A binder for this HIT domain-containing protein, from the Microgenomates group, faces a mixed chemical problem. It must cover aromatic and aliphatic side chains on a helix and nearby strands, while accommodating loops whose polar groups give up water when buried. The starting design is a helical minibinder of 86 residues. Every structure and binding effect described here is computed, not measured.

Target: MIFSTKNFVFFLDNFPIIKGHSLLAPKNHIRKESKIPKDQWSEYIELSNKAYQYIKKKYSRYPLVFINAPQDQSVKHFHKHFIPGYFGYLGVSKALTNFLKENKNV

Starting binder: SLIQELISDFGKAMPDADPAHKDLFNAIEENMNSKNPKVRAAVRLSLSVLASFTAKVRARMNATPEQERIFDRMDKNFSEAMKEVS

The first step, L24V+S86H, makes the modelled interface deteriorate sharply, and no reliable pose emerges. Binder Leu24, on helix 2, originally rests against target Ser93, Leu96 and Thr97, whereas Ser86 only grazes the target. The shorter valine may underfill that patch, though the replacements are not tested separately.

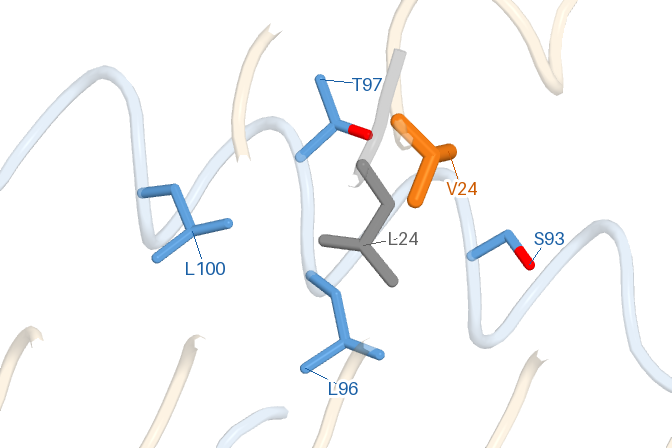
L24V beside target Ser93, Leu96, Thr97 and Leu100, with the old side chain gray, the new one orange and the target's residues blue. Dashes in these pictures mark polar contacts in a single prediction; the discussion ignores those that don't recur across predictions.

With S48Q+S52N, the modelled interface improves, and this becomes the current lead. Both serines on helix 3 lay against target Phe66. Gln48 reaches further, touching Asn68 and hydrogen-bonding to Asp72 and the Ala69 backbone. Asn52 trades a hydrogen bond with target Tyr89 for one with the Ile67 backbone. The longer amides seem suited to these polar groups, although their individual shares are unknown.

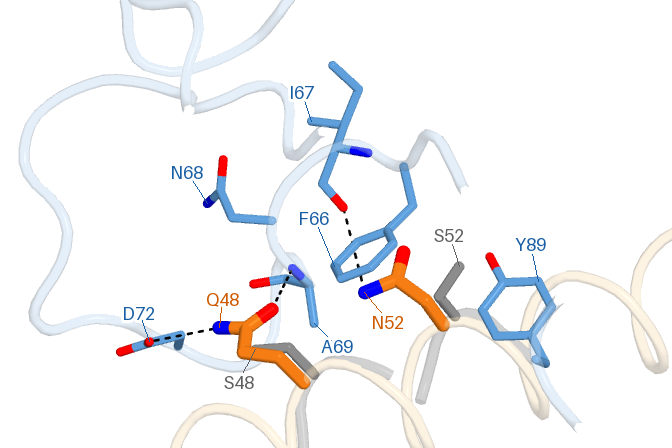
S48Q+S52N with target Phe66, Ile67, Asn68, Ala69, Asp72 and Tyr89.

D16N+E30Q+A63P+V85A is a better predicted binder and takes over as the current lead. Binder positions 16, 63 and 85 have no lasting target contact before or after, and Gln30 gives up the glutamate's salt bridge to target Lys104. The contacts do not explain the gain.

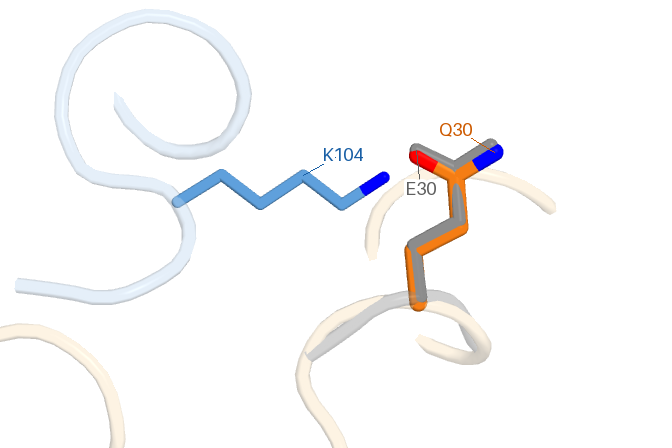
E30Q beside target Lys104.

D18S+V49E+D75E+F78I is far inferior by the score and yields no dependable pose. In the current lead, Asp18 touches target Leu90, Asp75 and Phe78 meet Gln71, and Val49 nestles among Phe66, Tyr89, Val92 and Leu96. Burying a carboxylate in that nonpolar cluster is a plausible cause, but it is one of four changes.

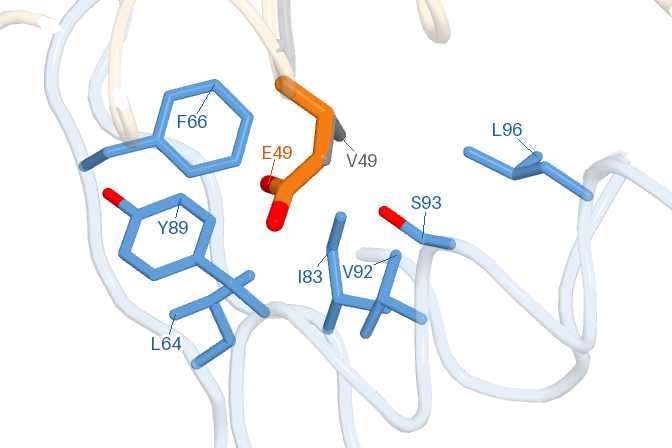
V49E laid onto the earlier pose, with target Phe66, Tyr89, Val92 and Leu96.

Q48V+F53L is expected to hurt considerably. Binder Leu53 still touches target Tyr89, as the phenylalanine did. Val48 keeps only Phe66, and its hydrocarbon side chain cannot replace the glutamine's hydrogen bonds to Ala69 and Asp72, which may account for the decline.

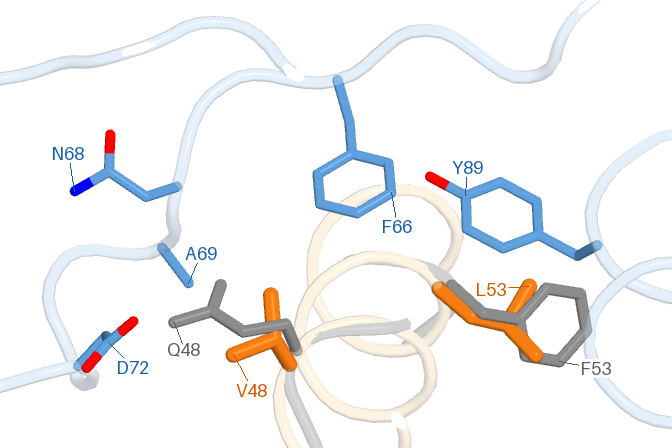
Q48V+F53L with target Phe66, Asn68, Ala69, Asp72 and Tyr89.

The step H21F+Q30D+N36S+Q48S gives a much poorer predicted binder. Binder Phe21 adds contact with target Leu90 but lacks the histidine's hydrogen bond to Ser93. Asp30 falls away from the target, and Ser36 loses a hydrogen bond to the Val106 backbone. Ser48 bonds to Asn68 instead of Ala69 and Asp72. Any of these losses could contribute.

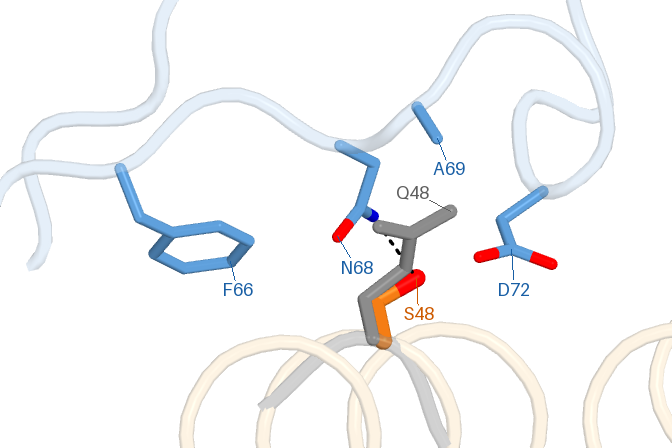
Q48S with target Phe66, Asn68, Ala69 and Asp72.

H21Q is superior by the score and joins the current lead. Binder Gln21 retains the hydrogen bond to target Ser93 while giving up the histidine's contact with Tyr89, and Gln30 settles against target Lys104. A flexible amide may satisfy the serine more comfortably than a ring does.

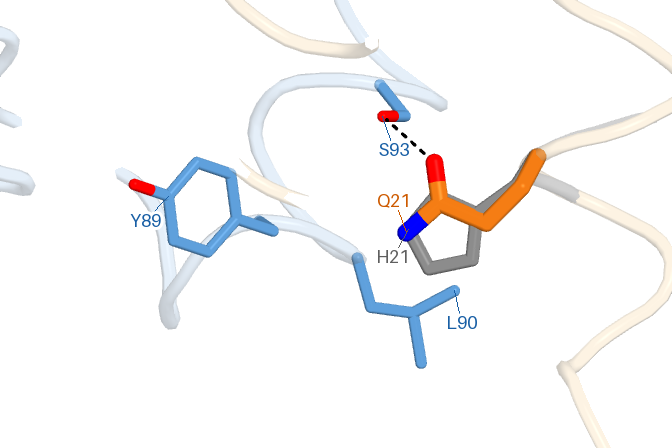
H21Q beside target Tyr89, Leu90 and Ser93.

After A42L, the modelled interface deteriorates greatly. The alanine on helix 3 fits against target Ile17, Phe99 and Leu100. Leucine exchanges Ile17 for Asn103, and binder Gln48 loses its bond to the Ala69 backbone. The extra bulk probably nudges the helix out of place.

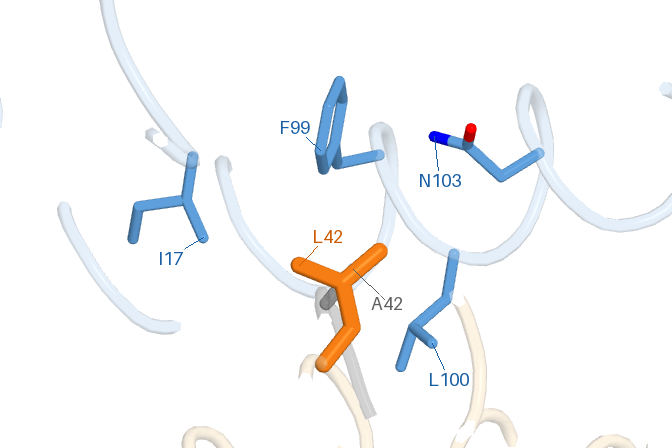
A42L with target Ile17, Phe99, Leu100 and Asn103.

Q21L+D23S+A27Y+V49S is a far poorer predicted binder, without a trustworthy pose. Binder Asp23 had only brushed the target, but Leu21 cannot hydrogen-bond to target Ser93, and Tyr27 puts a ring where a methyl met Thr97 and Leu100. Ser49 brings a hydroxyl to the nonpolar cluster. The effects cannot be separated.

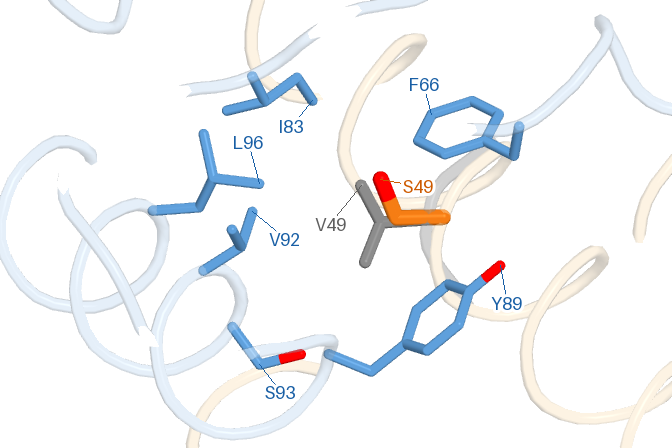
V49S laid onto the earlier pose, with target Phe66, Tyr89, Val92 and Leu96.

By the score, D23S+A27V+N52D+F53Y is markedly inferior. Binder Ser23 remains peripheral, Val27 adds contact with target Lys101, and Tyr53 stays against Tyr89. Asp52 bonds to Tyr89 instead of the Ile67 backbone. Unlike asparagine, a charged aspartate side chain cannot donate a hydrogen bond, which offers one possible explanation.

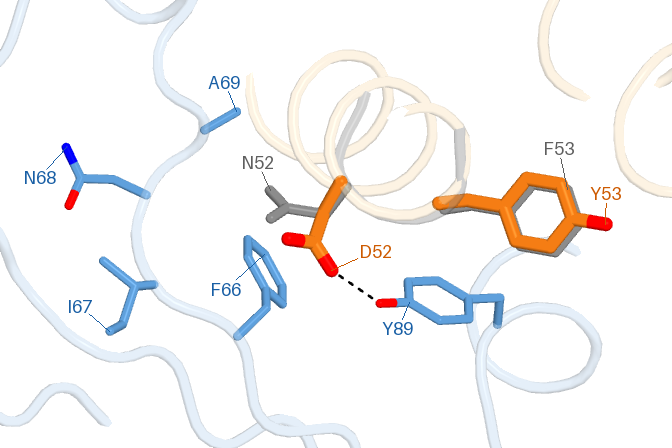
N52D+F53Y with target Phe66, Ile67 and Tyr89.

Q30E+L45I+Q48N+A85V is expected to hurt substantially. Binder Glu30 restores the salt bridge to target Lys104, and Val85 makes no lasting contact. Ile45 still touches the target's His21 but trades Ile83 and Leu96 for Ile17. Asn48 preserves both hydrogen bonds yet no longer lies against Phe66, Asn68 and Ala69. Lost packing may outweigh the polar contacts.

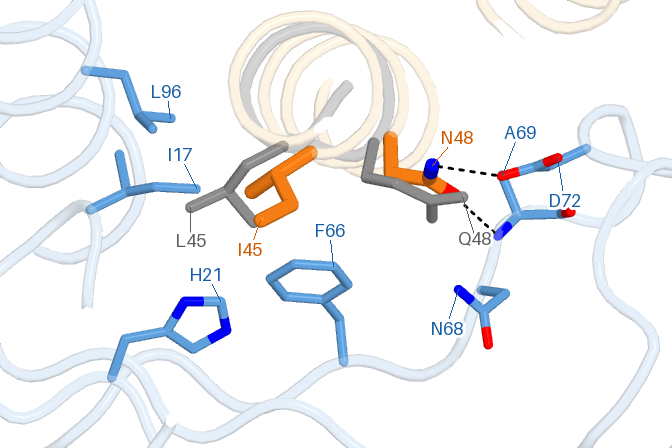
L45I+Q48N with target Ile17, His21, Phe66, Ala69, Asp72 and Leu96.

A42P causes a large deterioration in the modelled interface. Proline keeps the alanine's contacts with target Ile17, Phe99 and Leu100, but binder Lys38, one turn away, loses Ile17 and Phe99. Proline lacks the backbone NH that a helix needs, so distortion is likely. Like leucine, it is also bulkier than alanine.

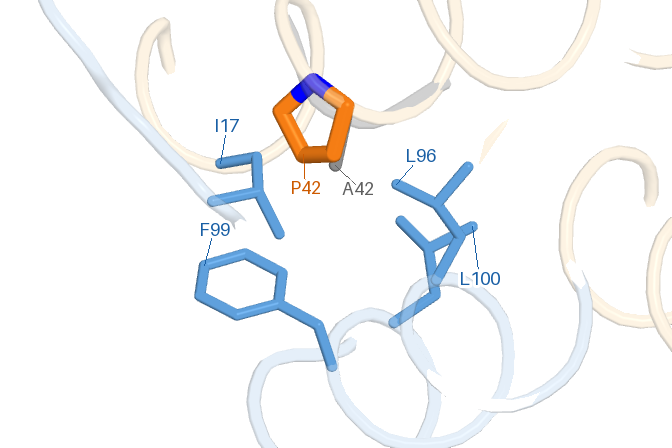
A42P with target Ile17, Leu96, Phe99 and Leu100.

L24N makes a much poorer predicted binder. Asparagine hydrogen-bonds to target Thr97 but forfeits the leucine's packing against Ser93, Leu96 and Thr97, and binder Gln21 loses its bond to Ser93. A polar contact apparently cannot substitute for a snug hydrophobic fit here.

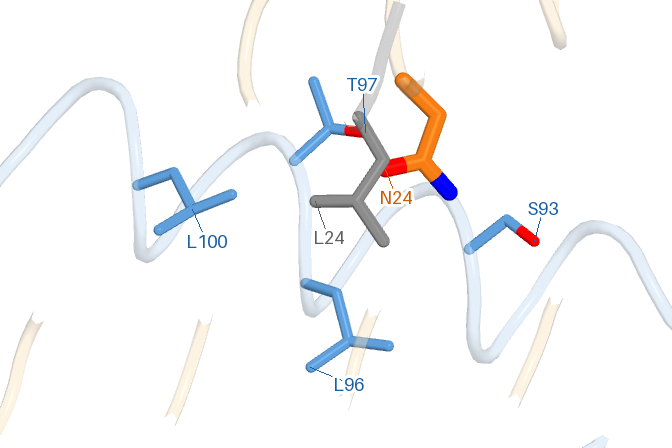
L24N beside target Ser93, Leu96, Thr97 and Leu100.

L24Y+V39A scores as far inferior, and its pose is uncertain. Tyrosine may be too large for the space binder Leu24 fills against the target helix. However, Ala39 also shortens a side chain that touched target Asn103, so the cause remains open.

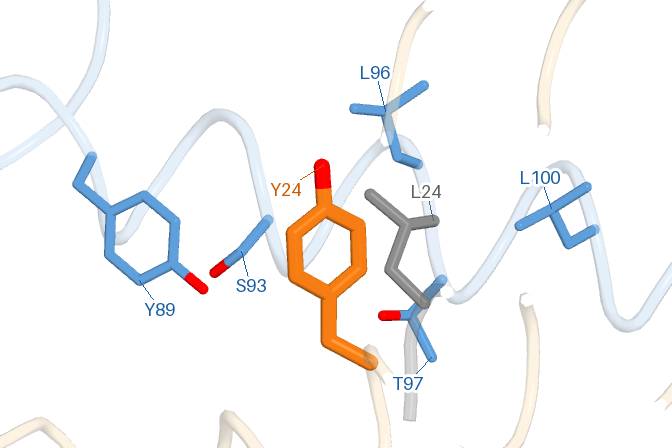
L24Y with target Tyr89, Ser93, Leu96, Thr97 and Leu100.

With N36S+Q48S, the modelled interface deteriorates heavily. Binder Ser36 actually makes closer contact with target Val106 than the asparagine does. Ser48 retains only Phe66, and binder Phe78 and Met82 lose touch with Gln71. This again suggests that the glutamine's reach holds the target loop in place.

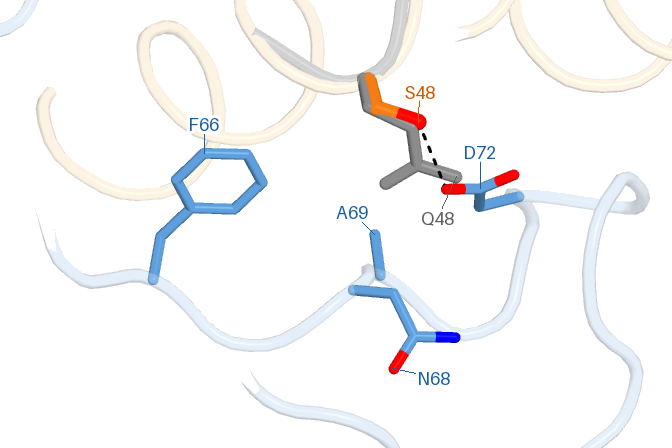
Q48S beside target Phe66, Asn68, Ala69 and Asp72.

Q30T+S46D is expected to hurt badly and gives no credible pose. In the current lead, Gln30 lies against target Lys104, while Ser46 skims Leu96 and Leu100. A charge beside those leucines could be costly, though the threonine may contribute too.

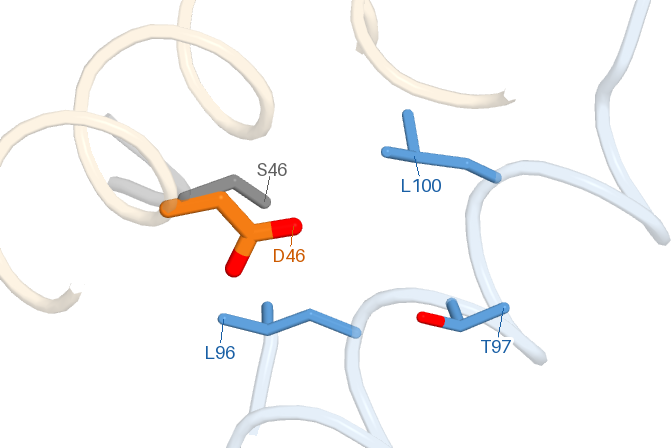
S46D laid onto the earlier pose, with target Leu96, Thr97 and Leu100.

N31L is a poorer predicted binder. Leucine keeps the asparagine's contact with target Leu100 and adds Lys104, but binder Ala27 loses Thr97 and Gln30 loses Lys104. The new contact seems to come at its neighbours' expense.

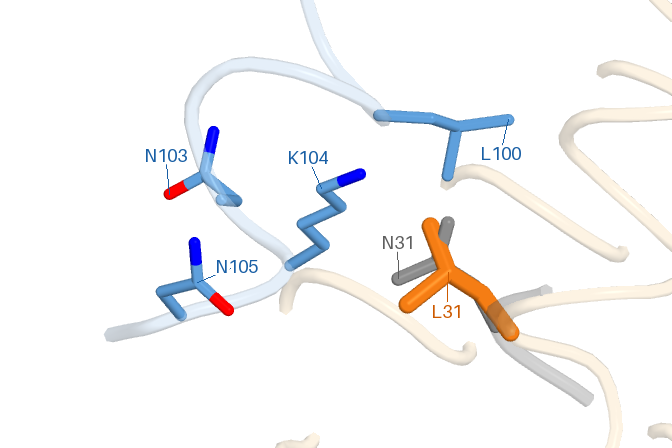
N31L with target Leu100, Asn103, Lys104 and Asn105.

The best design overall carries D16N+H21Q+E30Q+S48Q+S52N+A63P+V85A. It is a far better predicted binder than the starting design, with a confidently modelled interface.

Final binder: SLIQELISDFGKAMPNADPAQKDLFNAIEQNMNSKNPKVRAAVRLSLQVLANFTAKVRARMNPTPEQERIFDRMDKNFSEAMKEAS

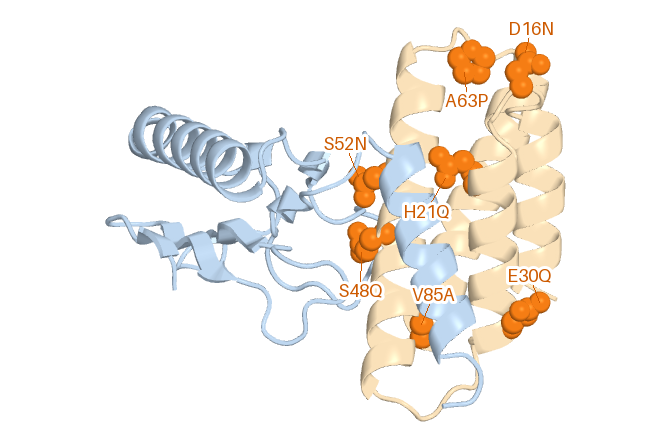
The whole final complex, with the target pale blue, the binder pale orange and side chains that differ from the start as orange spheres.

The predictions favor a closely fitted nonpolar core on binder helices 2 and 3. Single replacements support leucine at 24, against target Leu96 and Thr97, and a small alanine at 42, against Ile17, Phe99 and Leu100. Binder Leu45 and Val49 complete that core, though the evidence for them comes from combined replacements.

Around the core, the models prefer neutral amides. Binder Gln21 meets target Ser93, Gln48 reaches Asp72 and the Ala69 backbone, and Asn52 bonds to the Ile67 backbone. Binder position 31 does better with asparagine than leucine, and a salt bridge from position 30 appears dispensable.

The predictions argue against bulk or proline at binder position 42 and a polar substitute at 24. More tentatively, they discourage a shorter side chain at 48, polarity at 49, and negative charge at 46 or 52.